# Side-chain replacements in a minibinder against a Streptosporangiaceae phosphodiesterase

The surface this 64-residue minibinder covers on a Streptosporangiaceae phosphodiesterase is built mostly from helices and loops, with leucines, valines and several arginines. All structures and binding outcomes here are computed predictions, not measurements.

Target sequence: MGEGQVISAVGGGLAAVGKAAARLRRGRPLHPNGLVLRATLRLQGCSRPLGAAFLDEPATLTGLARLSRAAGFPSPLPDILGLAVRWPVDASQTAGRADGDVCDLLLATTGHTVLGRRLLRPARRWAPGLYGSVLPYAAGPRRVLLGAIARSSWSAPANLDALARRVEEGPLPFDLIVAPLLGPWQRFGLLDLTGPALPDSAEPIRFDPVRHPIPGLEPAGVFQRLREPVYEAAQQVPDRGEAPSSHTTARGRR

Starting binder: MSPLQKIKNALLKIGGGDPEFHRKYAEIFEEVFKKHPDRSEDARTFLILQKMIAWLDIKEEFER

Co-folded model of the target and the binder:
Amino acid sequence: MGEGQVISAVGGGLAAVGKAAARLRRGRPLHPNGLVLRATLRLQGCSRPLGAAFLDEPATLTGLARLSRAAGFPSPLPDILGLAVRWPVDASQTAGRADGDVCDLLLATTGHTVLGRRLLRPARRWAPGLYGSVLPYAAGPRRVLLGAIARSSWSAPANLDALARRVEEGPLPFDLIVAPLLGPWQRFGLLDLTGPALPDSAEPIRFDPVRHPIPGLEPAGVFQRLREPVYEAAQQVPDRGEAPSSHTTARGRR
Amino acid sequence: MSPLQKIKNALLKIGGGDPEFHRKYAEIFEEVFKKHPDRSEDARTFLILQKMIAWLDIKEEFER
Repeated sequence: MGEGQVISAVGGGLAAVGKAAARLRRGRPLHPNGLVLRATLRLQGCSRPLGAAFLDEPATLTGLARLSRAAGFPSPLPDILGLAVRWPVDASQTAGRADGDVCDLLLATTGHTVLGRRLLRPARRWAPGLYGSVLPYAAGPRRVLLGAIARSSWSAPANLDALARRVEEGPLPFDLIVAPLLGPWQRFGLLDLTGPALPDSAEPIRFDPVRHPIPGLEPAGVFQRLREPVYEAAQQVPDRGEAPSSHTTARGRR
Repeated sequence: MSPLQKIKNALLKIGGGDPEFHRKYAEIFEEVFKKHPDRSEDARTFLILQKMIAWLDIKEEFER
């Protein structure tokens, strides 16, 4: 098991949910569970500075996003829904992908209250809805949560075909939001997702908000303190993963 | 040792010296097992750990 997989299991958010869902579906053919879209972030800045340019300064950023069903349950059932966004660290500096660093933001459907937004919640529709980081960030001396509200101006059932059809009708608008750990959400920008929609490949893009941080917003809180001991333990204990070794069973028509 | 047990052990190292931690863990354990009997043991354990992490973050923030 690699470092990223152990960290995902420790952390909240989309990566941890995705790993749990894969374990539950072991032994089944994998289906694409997400769509990749173009992303435009139009940052407006908070009315009172929080101590990170991403939250405090106007900017337009472009990149990509992925909307996903984390557990992969059949489409009429609710699922944890994921929103991952990636953009270059410095849009003026990155001409391509070979030399540029990226920022990753991972969000998933959560509850709405001070405690509830720290917990993942199944959803039946892509929008409207609240997608939260669950993982707190340090913005200067403050701890904050990041999120996005899928605006009520659009909606689609939480399945990939419905999402793809909706993307053909126009952009998917979200509000970008931030909250102090104990305080209310406030908007600091807008996010538009646009087509063309592409299904996941067999190896979906791996978004990692810890390895690809947003400048001035460091992952923080109890999860960050858990990361070091768990990472060290994983390096010292052989982990064969959960995959069975019986793939060549004489019984199988495989 | 399973990845979930490794996480639990690390969490105990962070907060397990406080008796309130253990009382809260037991409370959350009871709640999750009562409310989610149809989930696997791993899924329930993961939820318990998420709730404990959130509780510790909130507790620390109130104490700052």

Every replacement is in the binder. Each mutant is made from and compared with the current lead, initially the starting binder.

## Ile14 to Tyr

Ile14, in helix 1, only grazes target Val222, Arg225 and Leu226. What tyrosine produces is far weaker predicted binding. No reliable complex emerges, so the cause is unclear; the ring may be hard to accommodate in this particular background.

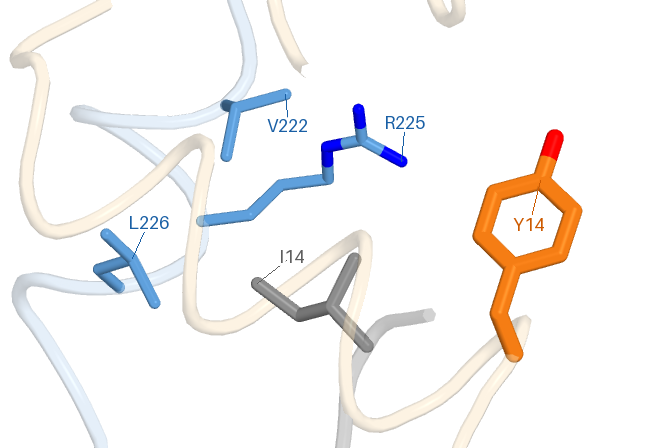
Ile14 to Tyr overlaid on the lead's pose, with the old side chain gray, the new one orange, and target Val222, Arg225 and Leu226 blue. Dashes in these pictures mark polar contacts in a single prediction; some don't hold up in repeat predictions, and the text doesn't count them.

## Ile7 to Tyr, Ser40 to Met, Glu61 to Gln

Ile7 rests on target Val230 and Glu61 on target Leu181 and Leu182, while loop residue Ser40 has no steady partner. Carrying these replacements, the binder is expected to attach far less firmly. Its placement is uncertain. Tyrosine might crowd position 7, but its effect is not isolated.

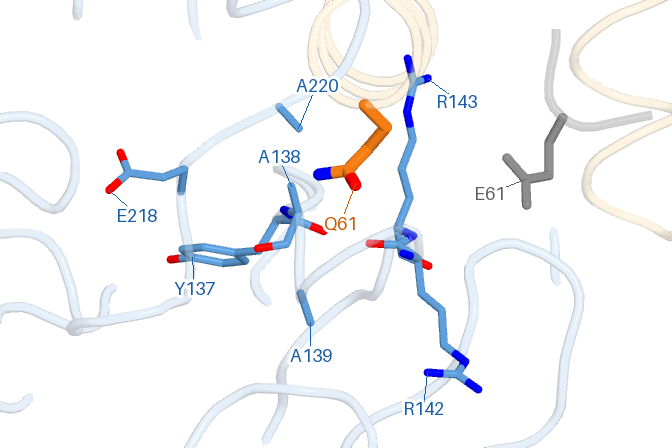
Glu61 to Gln overlaid on the lead's pose, with target residues including Arg142 and Arg143.

## Lys51 to Ile, Ile53 to Trp, Asp57 to Trp

In helix 3, Lys51 touches target Leu119, and Ile53 target Val222 and Leu226. Asp57 forms salt bridges with target Arg118 and Arg143 and hydrogen-bonds to the target's Val222 backbone. This mutant is predicted to engage far less tightly than the current lead. It finds no convincing pose, plausibly because tryptophans add bulk and cannot reproduce the carboxylate's interactions.

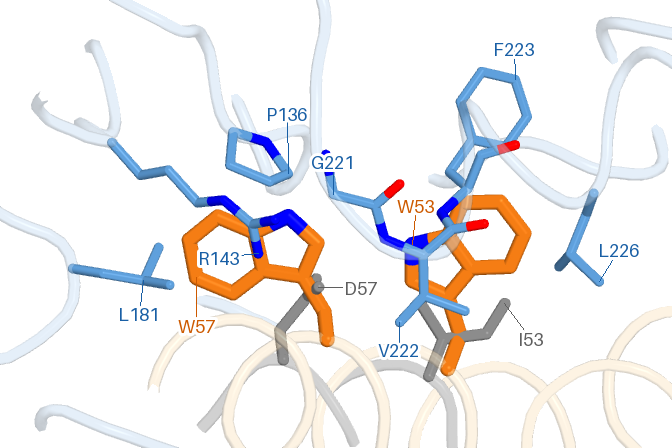
Asp57 to Trp and Ile53 to Trp overlaid on the lead's pose, with target Arg143, Val222 and Leu226.

## Ile14 to Glu, Ser40 to Leu, Asp57 to Leu

Ile14 skims the target, Ser40 makes no lasting contact, and Asp57 pairs with target arginines. The combination is likely very detrimental to predicted binding. No dependable complex is modelled. Losing Asp57 is again a suspect, though the accompanying replacements could also matter.

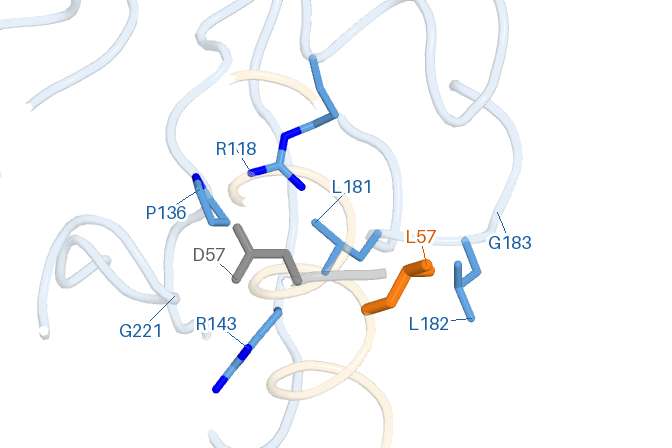
Asp57 to Leu overlaid on the lead's pose, with target Arg118, Pro136 and Arg143.

## Leu11 to Tyr

Leu11, in helix 1, lies against target Leu226. The computed verdict on tyrosine is that it strongly destabilizes binding. With no trustworthy pose, I can only infer that an aromatic ring fits this spot less well than leucine's smaller, branched side chain.

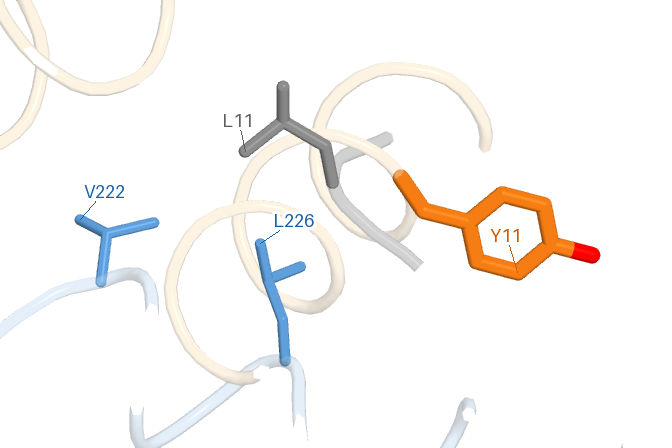
Leu11 to Tyr overlaid on the lead's pose, with target Val222 and Leu226.

## Lys6 to Ala

Lys6, also in helix 1, has no consistent target contact. Alanine seems to help predicted binding greatly, and this mutant becomes the current lead.

The binder shifts: Ala6 meets target Val230 and binder Ala10 reaches target Leu226, while binder Ile53 leaves target Val222. Swapping a long, charged side chain for a small, helix-friendly one probably lets helix 1 settle against this nonpolar surface.

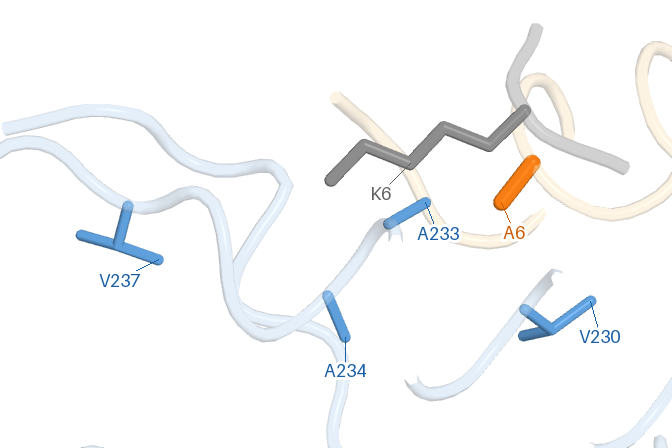
Lys6 to Ala, with target Val230, Ala233, Ala234 and Val237.

## Leu11 to Phe, Asp42 to Arg, Phe46 to Val

Leu11 contacts target Leu226. In helix 3, Phe46 contacts target Leu120, and Asp42 has no regular partner. These replacements produce much weaker modelled binding, with no settled pose. A ring at 11 could crowd the interface while valine at 46 leaves a gap, but neither is separated from the charge reversal.

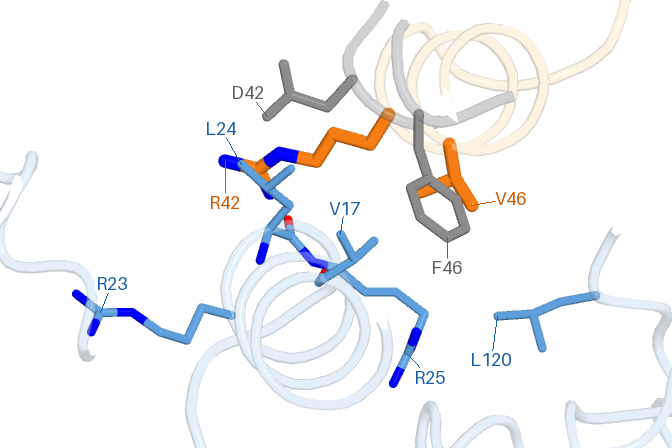
Phe46 to Val and Asp42 to Arg overlaid on the lead's pose, with target Val17, Arg23, Arg25 and Leu120.

## Ser2 to Thr, Ala54 to Glu, Arg64 to Tyr

Ser2 lacks a stable contact, and Ala54 sits against target Arg118. Terminal Arg64 hydrogen-bonds to the target's Pro141 backbone, near the like charge of target Arg143. So altered, the binder is predicted to attach far less firmly. It cannot be placed reliably. Glutamate might seem a natural partner for arginine, but position 54 may lack room for it.

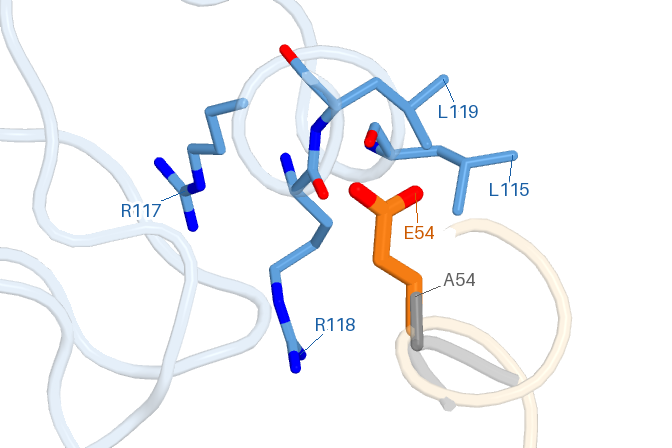
Ala54 to Glu overlaid on the lead's pose, with target Leu115, Arg117, Arg118 and Leu119.

## Glu61 to Asp

Glu61, late in helix 3, leans on target Leu181 and Leu182. The binder bearing aspartate is modelled to engage about as tightly as the current lead, which stays.

The shorter acid touches target Arg143 and Leu181. As the pose shifts, binder Ile53 regains target Val222 and binder Ala10 loses target Leu226, changes that may roughly cancel.

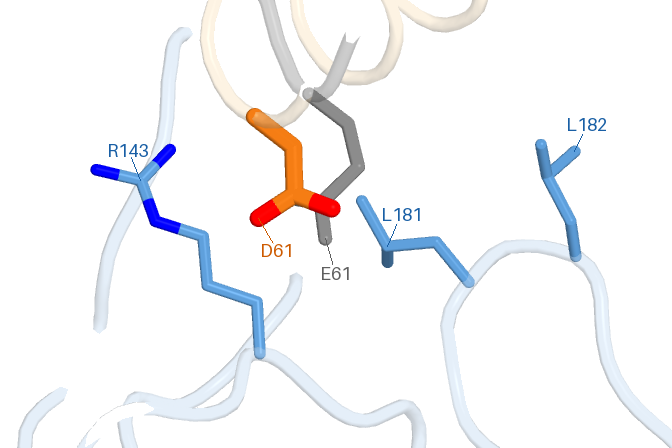
Glu61 to Asp, with target Arg143, Leu181 and Leu182.

## Ser2 to Gln, Lys51 to Arg, Ala54 to Asp

Ser2 has no steady partner, Lys51 touches target Leu119, and Ala54 touches target Arg118. Predictions mark this set as highly detrimental to binding, and give no clear pose. Another acid at 54 fits the idea of a cramped site, and aspartate is also a poor helix former, but neither acid is tested alone.

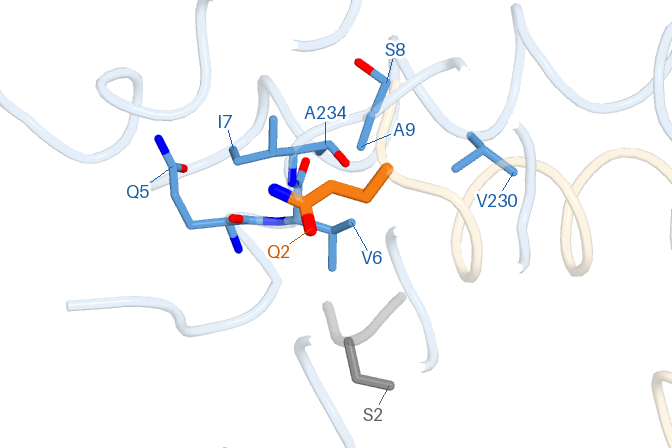
Ser2 to Gln overlaid on the lead's pose, with target residues including Gln5, Val230 and Ala234.

## Ile7 to Leu

In the current lead, Ile7 only brushes target Phe223, Leu226 and Val230. The computed verdict is strongly stabilizing for binding, so Leu7 is carried forward alongside Ala6.

Leu7 now nestles against those same residues. Binder Pro3 also gains contact with target Ala234, and binder Asp57 with target Gly221. Leucine matches isoleucine in size but branches farther from the backbone, so a better shape match is the likely explanation.

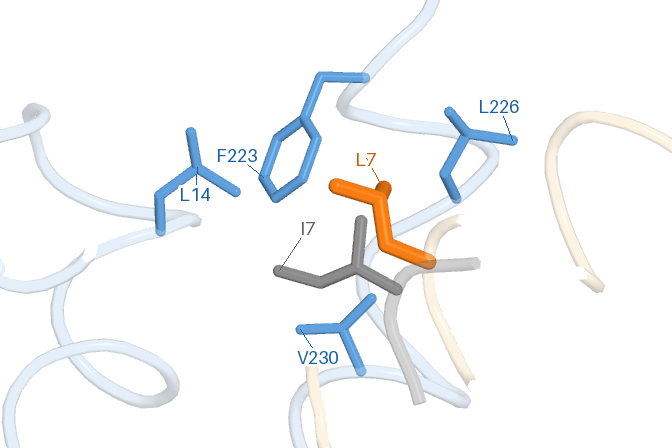
Ile7 to Leu, with target Leu14, Phe223, Leu226 and Val230.

## Met1 to Leu, Phe62 to Val, Arg64 to Trp

Met1 grazes target Ala233, Phe62 rests on target Leu182, and Arg64 lies near target Arg143. This set seems to hurt predicted binding.

Leu1 remains a marginal contact, Val62 scarcely reaches target Leu182, and Trp64 finds no steady partner. Poorer packing at 62 may outweigh any relief of charge repulsion at 64.

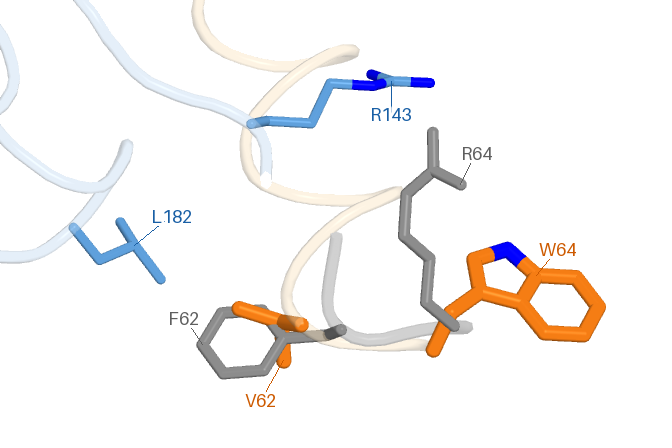
Arg64 to Trp and Phe62 to Val, with target Arg143 and Leu182.

## Phe46 to Lys, Ile58 to Leu, Glu61 to Ile

Phe46 now sits among target Ile7, Val10, Leu14 and Leu120. Ile58 touches target Leu182, and Glu61 target Leu181. What these replacements produce is far weaker predicted binding, without a credible pose. Placing lysine's charge in a hydrophobic patch is a plausible cause, although the others may contribute.

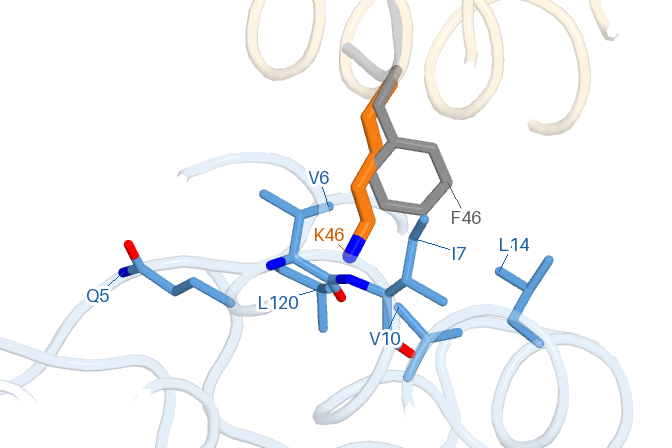
Phe46 to Lys overlaid on the lead's pose, with target Ile7, Val10, Leu14 and Leu120.

## Phe62 to Leu

Phe62, near the end of helix 3, covers target Leu182. Carrying leucine, the binder is expected to attach about equally firmly, and the current lead is unchanged. Leu62 keeps the contact, suggesting that an aromatic ring is unnecessary here.

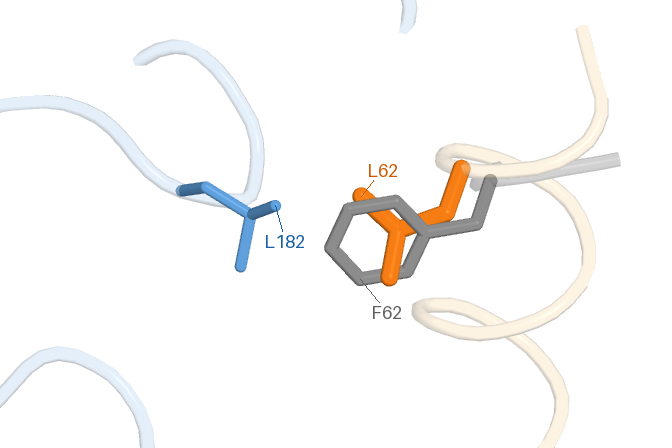
Phe62 to Leu, with target Leu182.

## Ile14 to Tyr, Glu31 to Lys, Phe62 to Leu

Ile14 now lies against target Leu226 and Phe62 against target Leu182, while Glu31, in helix 2, has no persistent target contact. This mutant is predicted to engage more tightly than the current lead and takes its place.

Tyr14 spans target Val222 and Leu226, Leu62 keeps target Leu182, and Lys31 stays unengaged. Binder Asp57 loses its packing against target Val222. Tyrosine alone fares very badly in the starting binder, so the shifted pose with Ala6 and Leu7 may make room for it. Leu62 alone is about neutral, but the gain cannot be assigned to any one replacement.

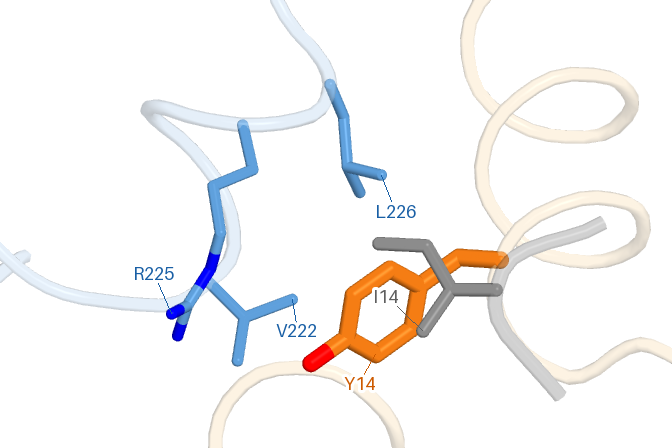
Ile14 to Tyr, with target Val222, Arg225 and Leu226.

## Leu11 to Phe, Phe46 to Lys, Glu61 to Asp

Leu11 touches target Leu226, Phe46 meets target Leu14, Val17, Gly18 and Leu120, and Glu61 touches target Leu181. Together the replacements are likely very detrimental to modelled binding. No reliable pose results. Since Asp61 alone is about neutral in an earlier lead, suspicion falls on the ring at 11 and the charge at 46.

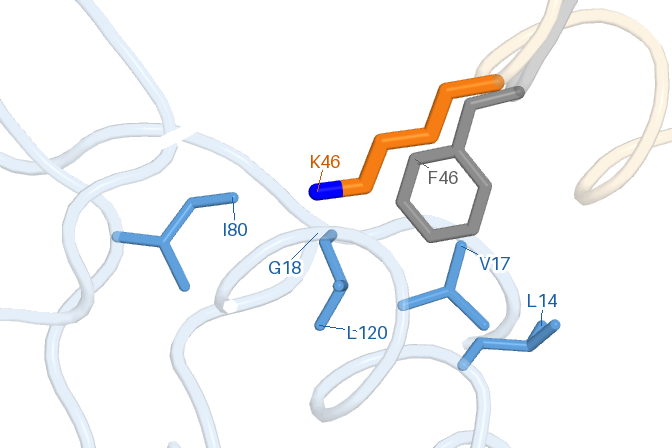
Phe46 to Lys overlaid on the lead's pose, with target Leu14, Val17, Gly18 and Leu120.

## What the target wants from a binder

The best design carries Ala6, Leu7, Tyr14, Lys31 and Leu62. It is predicted to bind far better than the start, with a confidently modelled interface.

Final binder: MSPLQALKNALLKYGGGDPEFHRKYAEIFEKVFKKHPDRSEDARTFLILQKMIAWLDIKEELER

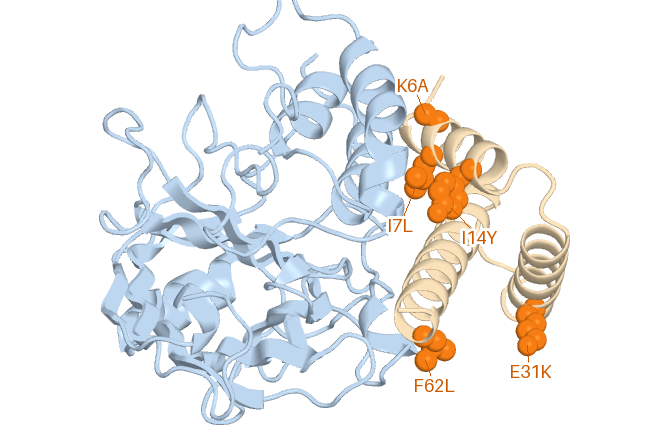
The final complex, with the target pale blue, the binder pale orange, and side chains that differ from the start as orange spheres.

On binder helix 1, the predictions favor close nonpolar packing along the target helix from Val222 to Ala234: a small alanine at 6 and leucines at 7 and 11. Tyrosine at 14 is favored only in the company of the other retained replacements.

On helix 3, they favor keeping Phe46 on the hydrophobic patch around target Leu120, small Ala54 against target Arg118, and Asp57 paired with that arginine and the target's Val222 backbone. Binder Glu60 adds a salt bridge to target Arg225, and either leucine or phenylalanine at 62 suits target Leu182.

The predictions argue against aromatics at 11. More tentatively, because these replacements only come in combinations, they also disfavor tyrosine at 7, lysine or valine at 46, acids at 54, valine at 62, and losing the carboxylate at 57.